# Reshaping a minibinder against a Panacea domain-containing protein

The surface this binder covers, on a bacterial Panacea domain-containing protein, is largely helical. Tyrosines, tryptophans and leucines lie alongside lysines, while neighboring loops supply arginines and glutamates. The binder is a 76-residue miniprotein with three helices.

Target sequence: MTSIFDVAAYVLDKLGVMTTMKLEKLCYYSQAWSLVWDERRLFPERFEAWANGPVCPDLYHAHKGMFKITRGDIHGDPSNIDEDGTSTIRCPKR

Starting binder: LKELKKEYVEMLKGYAEYLEKKVADNPDENNDSPKTQIKISKLIVKGLEKGSATEEDQEEFLSLIEEFIEVEDKAQ

Here is the predicted structure of the unmutated complex.
Amino acid sequence: MTSIFDVAAYVLDKLGVMTTMKLEKLCYYSQAWSLVWDERRLFPERFEAWANGPVCPDLYHAHKGMFKITRGDIHGDPSNIDEDGTSTIRCPKR
Amino acid sequence: LKELKKEYVEMLKGYAEYLEKKVADNPDENNDSPKTQIKISKLIVKGLEKGSATEEDQEEFLSLIEEFIEVEDKAQ
């Protein structure tokens, strides 16, 4: 089963180092669009409405206290994401 | 799944409203990121409330995500 950490790992593999808030938002928008386009969730973890936007507490605990994050800072395996999910996360080839 | 879609509609509308206020309150700041995110949020809400999205909507979403990545990279 895909987790938000598998998605975060995928995003970091593709884009490299980024702010922790950029990562949170990319994961959030990916899940939201999967609900629109594929009518399914990518991962079971839930988001909460925080002052600076939606945050997933599970993901937050992995980057708590950090401003920037890189692939090596989190655990996850992008191979747990199916082909439909990877298409939704970024500009897919079709 | 219906309940999750409703949850996301509420969160996205609230976040878009927050961002709109942030832009209005800070007109002299660089607002490229919040403006792009408002567009993303509204596109997703449209899709969730309609229960469907077109290929044009998919292309728009991907274009807005690329824009979000670019404006965030320039800000940091």
């Amino acid at each position: 089963m895909t987790s938000i950490f598998d998605v975060a790992a995928y995003v970091l593999d593709k884009l490299g180092v980024m702010t922790t808030m950029k990562l949170e938002k990319l994961c959030y928008y990916s899940q939201a669009w999967s609900l629109v386009w594929d009518e399914r969730r990518l991962f079971p973890e839930r988001f909460e409405a925080w002052a600076n936007g939606p945050v997933c507490p599970d993901l937050y605990h992995a980057h708590k206290g950090m401003f920037k994050i890189t692939r090596g800072d989190i655990h996850g395996d992008p191979s747990n994401i199916d082909e439909d999910g990877t298409s939704t996360i970024r500009c897919p080839k079709r | 799944l219906k309940e999750l879609k409703k949850e996301y509609v509420e969160m996205l509308k609230g976040y878009a409203e927050y961002l709109e206020k942030k832009v209005a309150d800070n007109p002299d700041e660089n607002n490229d990121s919040p403006k792009t995110q408002i567009k993303i949020s509204k596109l997703i809400v449209k899709g969730l409330e309609k229960g469907s999205a077109t290929e044009e909507d998919q292309e728009e979403f991907l274009s807005l995500i690329e824009e979000f990545i670019e404006v965030e990279d320039k800000a940091q």

All structures and binding outcomes here are computed, not measured. Each candidate is compared with the parent sequence, meaning the best design so far, and every replacement is in the binder.

## Glu7 to Ala, Gln58 to Pro, Leu62 to Ala

With a budget only for variants that improve binding, does this candidate qualify?

It doesn't; predicted binding goes down. Ala7 loses the salt bridge to target Arg46. Pro58 still rests against target Trp33 and Trp37 but gives up the hydrogen bond to Trp33, and proline may strain helix 3. Ala62 picks up target Pro92.

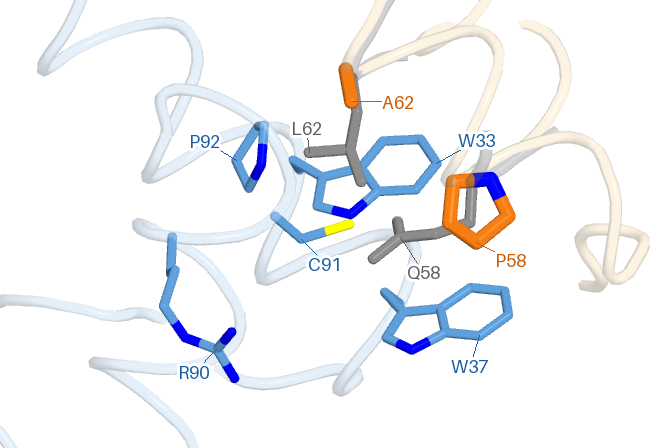
Gln58 to Pro and Leu62 to Ala, old side chains gray and new orange, with target Trp33, Trp37, Arg90 and Pro92 in blue. The close-ups each come from a single predicted structure, whose polar contacts are dashed; the text goes by what most predictions agree on, which may be fewer bonds.

## Leu1 to Phe, Glu7 to Asp, Phe68 to Gln

True or false: these replacements strengthen binding.

False; modelled binding gets weaker. Phe68 lies against target Lys22, Lys25 and Leu26, whereas polar Gln68 finds no lasting partner, a plausible cost. Phe1 leaves target Glu39, while Asp7 preserves the salt bridge to target Arg46.

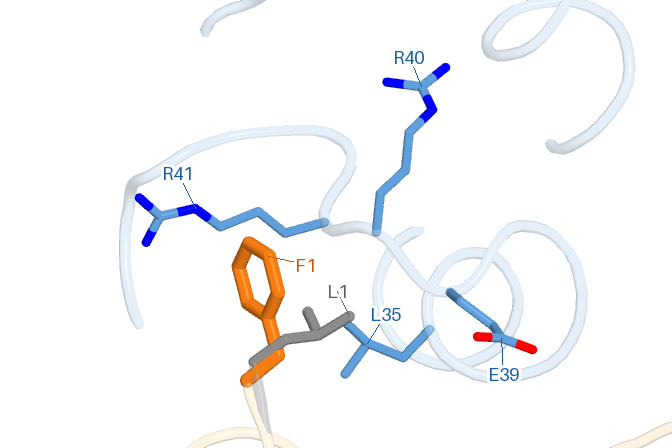
Leu1 to Phe, near target Glu39 and Arg41.

## Phe61 to Tyr, Leu62 to Phe

Does this pair make a better or a worse binder?

A better binder, by prediction. In helix 3, Tyr61 stays against target Trp33, and its added hydroxyl allows a hydrogen bond to the backbone of target Tyr29. Phe62 offers a broad ring to target Arg90, which leucine only grazes. Either could outweigh the lost hydrogen bond from binder Gln58 to target Trp33. Both enter the parent sequence.

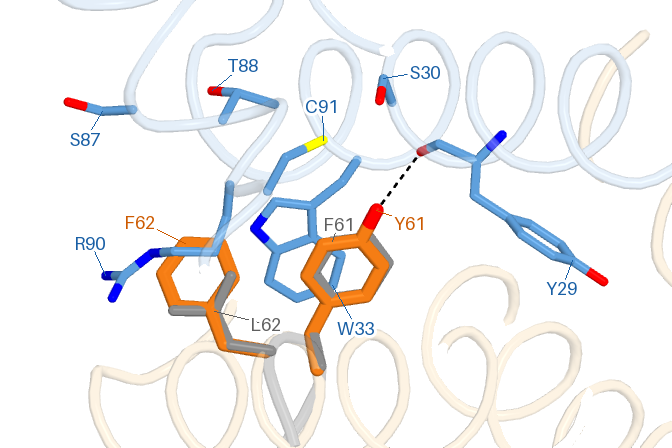
Phe61 to Tyr and Leu62 to Phe, with target Tyr29, Trp33 and Arg90.

## Glu66 to Asp, Val71 to Ala, Gln76 to Asn

Keep or toss, binding-wise?

Keep; computed binding improves. Glu66 has no stable partner, but the shorter Asp66 forms a salt bridge with target Arg90 and touches target Pro92. Terminal Asn76 adds a backbone hydrogen bond to target Lys68, and position 71 stays off the interface. Binder Gln58 now hydrogen-bonds to target Trp33 and Trp37. All three replacements carry forward, their separate contributions unknown.

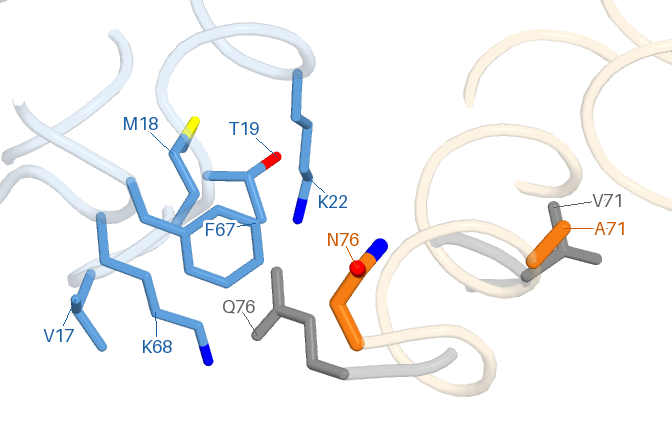
Gln76 to Asn and Val71 to Ala, with target Thr19, Lys22 and Lys68.

## Leu1 to Ile, Leu43 to Met, Ile65 to Thr

If you try these replacements, what outcome do you anticipate?

A large predicted decline. Ile65 nestles against target Tyr29 and Arg90, and the smaller, more polar threonine holds neither, which probably matters most. Ile1 retains leucine's contacts, and Met43 gains contact with target Trp33.

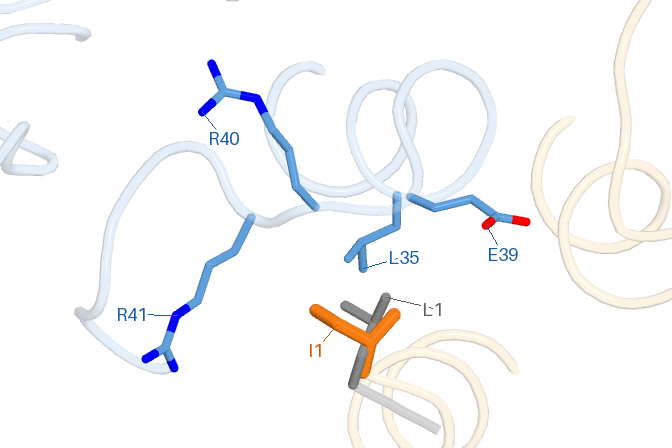
Leu1 to Ile, beside target Glu39 and Arg40.

## Tyr18 to Gln, Tyr61 to Asn, Ile65 to Phe

Does this combination weaken or strengthen binding?

It greatly weakens modelled binding. Gln18 trades target Asn52 for the backbone of target Ala51, and Asn61 loses the hydrogen bond to target Tyr29. Phe65 reaches target Leu26 and Ser30, apparently too little to offset removing two tyrosines, though its bulk could also hurt.

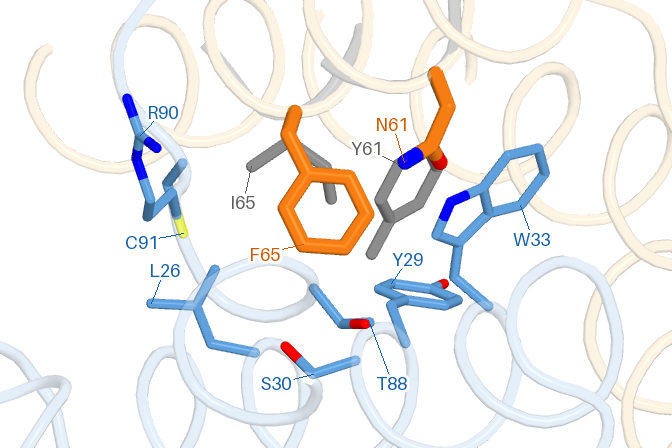
Ile65 to Phe and Tyr61 to Asn, with target Leu26, Tyr29 and Trp33.

## Phe62 to Tyr, Asp66 to Val

If only improved binding earns a place in the budget, does this pair qualify?

It doesn't; expected binding falls. Tyr62 adds a hydrogen bond to the backbone of target Ser87, but uncharged Val66 cannot form the salt bridge with target Arg90. Binder Ile65 also loses that arginine.

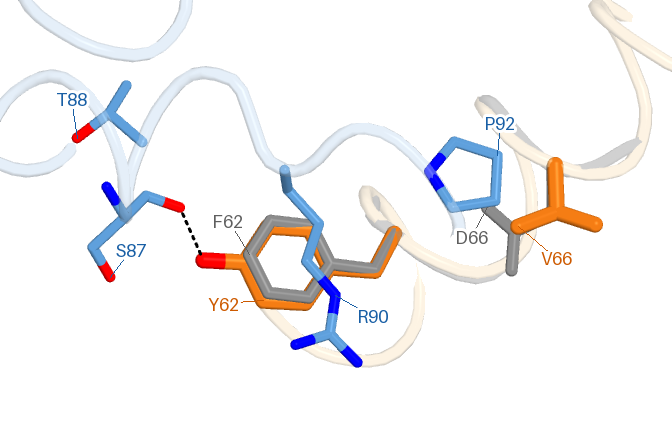
Phe62 to Tyr and Asp66 to Val, with target Ser87, Arg90 and Pro92.

## Phe62 to Tyr, Asp66 to Asn, Phe68 to Leu

True or false: this candidate binds more tightly.

False; it is predicted to bind more weakly. Asn66 has aspartate's size without its charge and only brushes target Arg90. Leu68 shifts from target Lys22, Lys25 and Leu26 to Tyr29. New hydrogen bonds from Tyr62 to target Ser87 seem insufficient compensation.

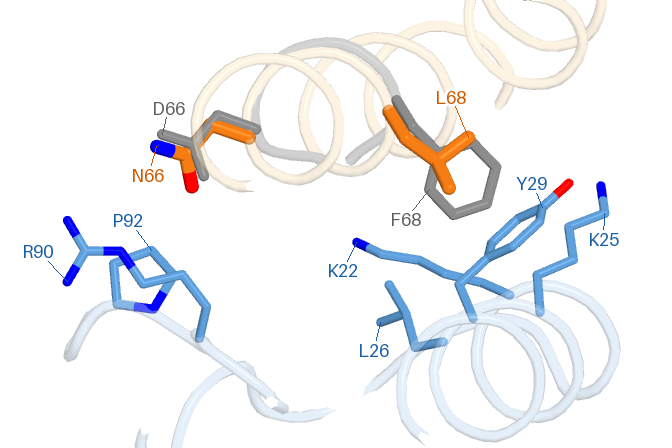
Phe68 to Leu and Asp66 to Asn, with target Lys22, Leu26, Tyr29 and Arg90.

## Leu1 to Tyr, Ser41 to Tyr

Do these two tyrosines make the binder better or worse?

Much worse, as modelled. Tyr41 in helix 2 hydrogen-bonds to target Tyr29, while Tyr1 loses target Arg40. Along binder helix 1, Tyr15 gains contacts, but Lys5 loses its salt bridge to target Glu39 and Met11 leaves target Phe47 and Glu48. The added bulk may displace that helix.

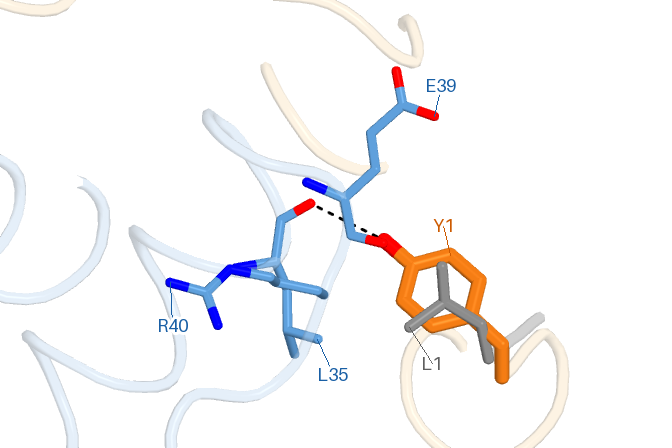
Leu1 to Tyr, near target Glu39 and Arg40.

## Ala53 to Lys, Glu55 to Asp, Gln58 to Met

Is this a set to keep or to toss?

Toss; predicted binding worsens. Lys53, in the loop before helix 3, gains a salt bridge with target Glu39, but positions 53 and 58 both lose target Trp33. The shorter Asp55 hardly reaches target Trp37. Poorer coverage of these tryptophans may explain the decline.

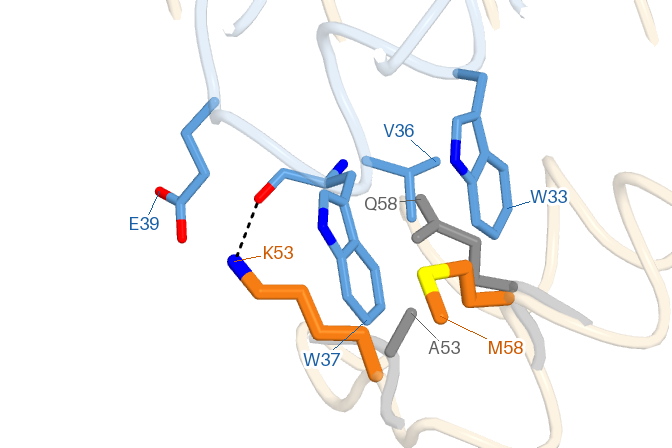
Ala53 to Lys and Gln58 to Met, with target Trp33, Trp37 and Glu39.

## Ile44 to Ala, Asp66 to Glu

What would you expect this pair to do to binding?

The prediction is a decline. Ala44 gives up isoleucine's hydrophobic contact with target Ala32. Glu66 keeps the negative charge yet loses the salt bridge to target Arg90, suggesting that length matters too.

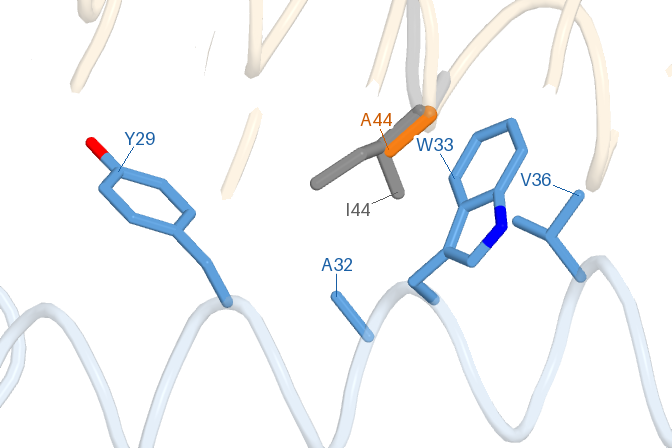
Ile44 to Ala, near target Ala32, Trp33 and Val36.

## Glu55 to Thr, Tyr61 to Met, Phe62 to Gln

Do these replacements weaken or strengthen binding?

They weaken computed binding. Met61 touches target Trp33 and Arg90 but lacks the hydroxyl for target Tyr29's backbone. Gln62 hydrogen-bonds to target Arg90 while binder Asp66 loses its salt bridge there, and Thr55 only skims target Trp37.

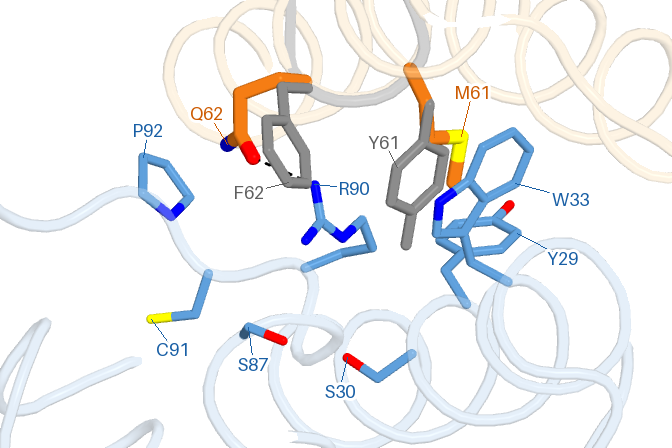
Tyr61 to Met and Phe62 to Gln, with target Tyr29, Trp33 and Arg90.

## Tyr61 to Asn, Phe62 to Tyr

Does this candidate qualify for a budget reserved for stronger binders?

It doesn't; predicted binding drops sharply. Asn61 still touches target Trp33 but no longer bonds to target Tyr29's backbone, while Tyr62 bonds to that of target Ser87. Both candidates carrying Asn61 fare very poorly, hinting that this site needs a large side chain.

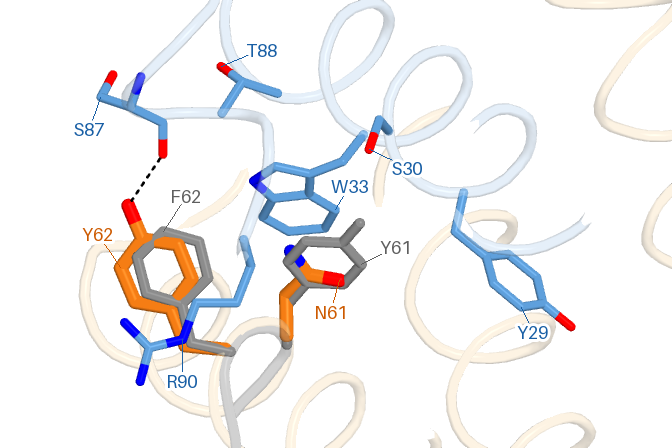
Tyr61 to Asn and Phe62 to Tyr, with target Tyr29, Trp33 and Ser87.

## Gln58 to Leu, Phe68 to Tyr

True or false: this pair strengthens binding.

False; modelled binding is essentially unchanged, and the parent sequence stays. Leu58 covers target Trp33 and Trp37 without hydrogen bonds, suggesting those bonds are dispensable. Tyr68 loses target Lys22 but keeps a ring against target Lys25 and Leu26.

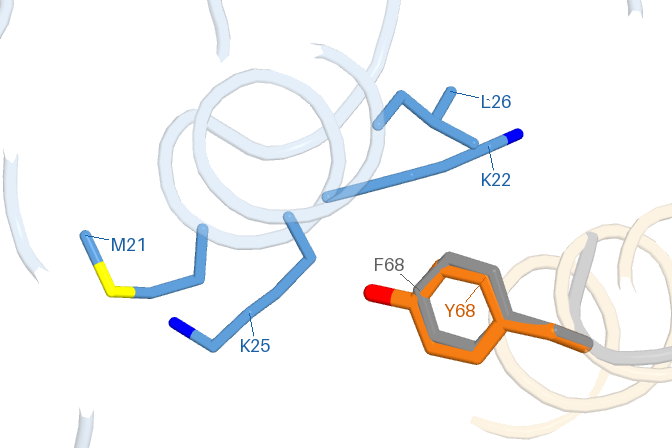
Phe68 to Tyr, beside target Lys22, Lys25 and Leu26.

## Leu4 to Tyr, Leu12 to His, Glu55 to Gln

Would you judge this a better or a worse binder?

A far worse one, by prediction. In helix 1, Tyr4 and His12 gain hydrogen bonds to target Arg41 and Tyr28, respectively. However, Tyr4 leaves target Leu35, and Gln55 scarcely meets target Trp37. Burying polar groups in place of leucines may cost more than the bonds repay.

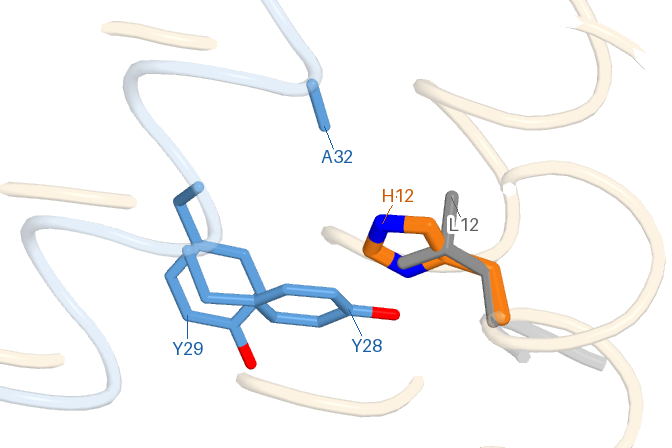
Leu12 to His, near target Tyr28, Tyr29 and Ala32.

## Val45 to Ile, Asn76 to Gln

For binding, keep or toss?

Either; expected binding is about the same, and the parent sequence is retained. Neither side chain at position 45 engages the target steadily. Gln76, like asparagine, touches target Thr19 and hydrogen-bonds to target Lys68.

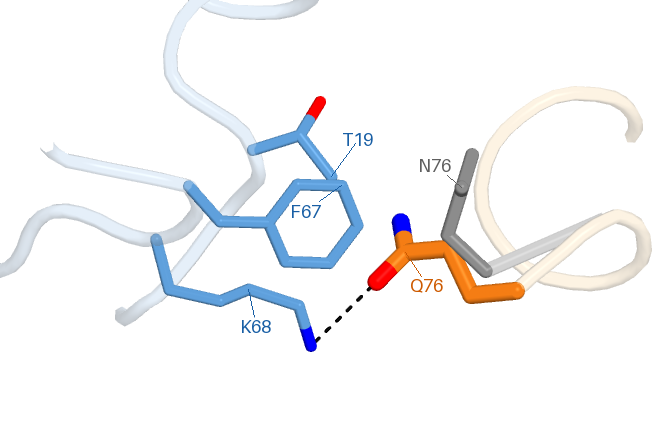
Asn76 to Gln, with target Thr19, Phe67 and Lys68.

## Leu12 to Ile, Glu55 to Arg, Tyr61 to Trp

What outcome do you anticipate from this trio?

A steep decline in computed binding. Bulkier Trp61 lies against target Tyr29 and Trp33 without the backbone hydrogen bond. Arg55 largely withdraws from target Trp37, and binder Ala53 loses target Trp33, while Ile12 retains target Tyr28. These changes only partly explain so large a drop.

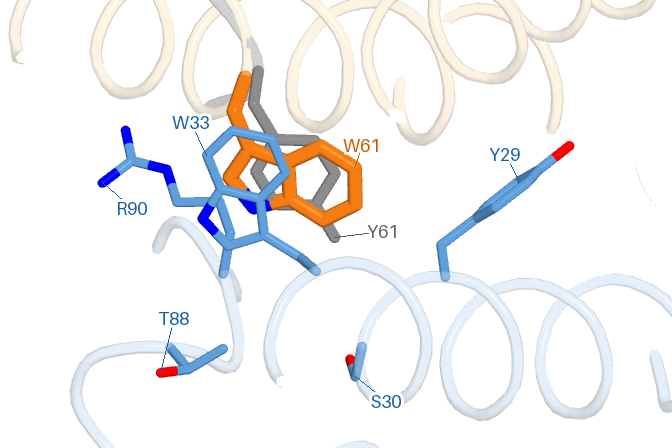
Tyr61 to Trp, with target Tyr29, Trp33 and Arg90.

## Ala53 to Glu, Asp66 to Phe

Does this pair weaken or strengthen binding?

It weakens predicted binding. Phe66 touches target Arg90 and Pro92 but cannot pair with the arginine's charge. Glu53 exchanges target Trp33 for Val36. Either loss could contribute.

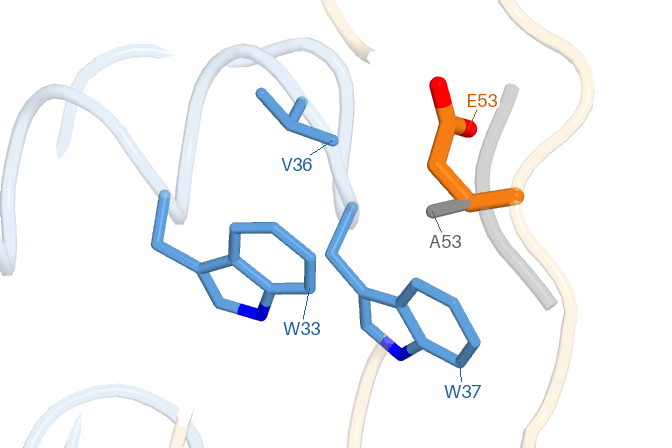
Ala53 to Glu, near target Trp33, Val36 and Trp37.

## Ala53 to Val, Phe62 to Gln, Ile69 to Glu

On a budget for improvements only, does this set qualify?

It doesn't; modelled binding falls steeply. Gln62 loses target Arg90. Glu69 gains a salt bridge with target Lys22 but leaves target Leu26 and Pro92, a patch that probably prefers a hydrophobic partner. Val53 keeps alanine's contacts and adds target Val36.

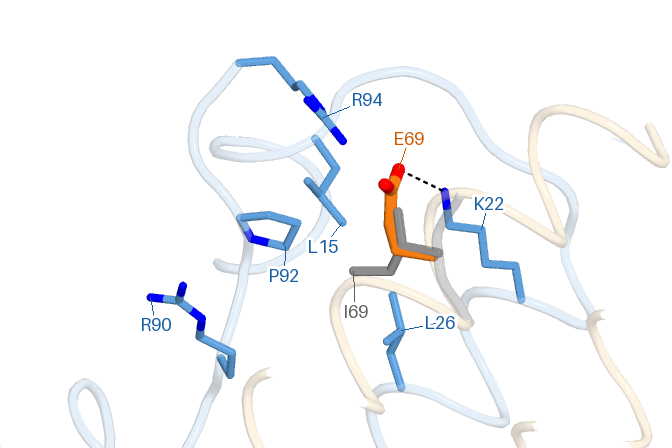
Ile69 to Glu, with target Lys22, Leu26 and Pro92.

## The resulting design and the target's preferences

The best design combines Phe61 to Tyr, Leu62 to Phe, Glu66 to Asp, Val71 to Ala and Gln76 to Asn. It is predicted to bind far better than the start, with a confidently modelled interface.

Final binder: LKELKKEYVEMLKGYAEYLEKKVADNPDENNDSPKTQIKISKLIVKGLEKGSATEEDQEEYFSLIDEFIEAEDKAN

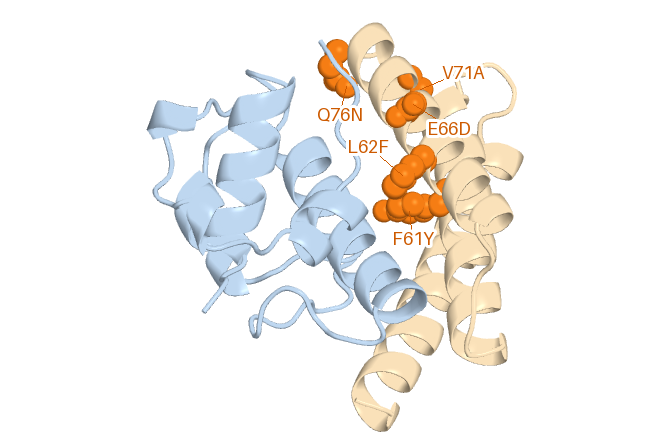
The whole final complex, target pale blue and binder pale orange, with side chains that differ from the start as orange spheres.

The predictions favor a closely fitting helix 3, although every preference is inferred from replacements made in groups. Tyrosine at binder position 61 reaches both target Trp33 and the backbone of target Tyr29. Target Arg90 suits phenylalanine at 62 together with a short, charged aspartate at 66. Hydrophobic residues at 65 and 69 and an aromatic ring at 68 cover the target helix from Lys22 to Tyr29.

Elsewhere, the predictions favor keeping target Trp33 and Trp37 covered with binder Ala53, Glu55 and glutamine or leucine at 58, and retaining hydrophobic side chains at 4, 12 and 44. Binder positions 45 and 76 appear to tolerate conservative changes. The models argue against polar residues at 65 and 69, asparagine or tryptophan at 61, proline at 58 and possibly bulk at 41. A new hydrogen bond or salt bridge often fails to improve predicted binding when existing packing is lost with it.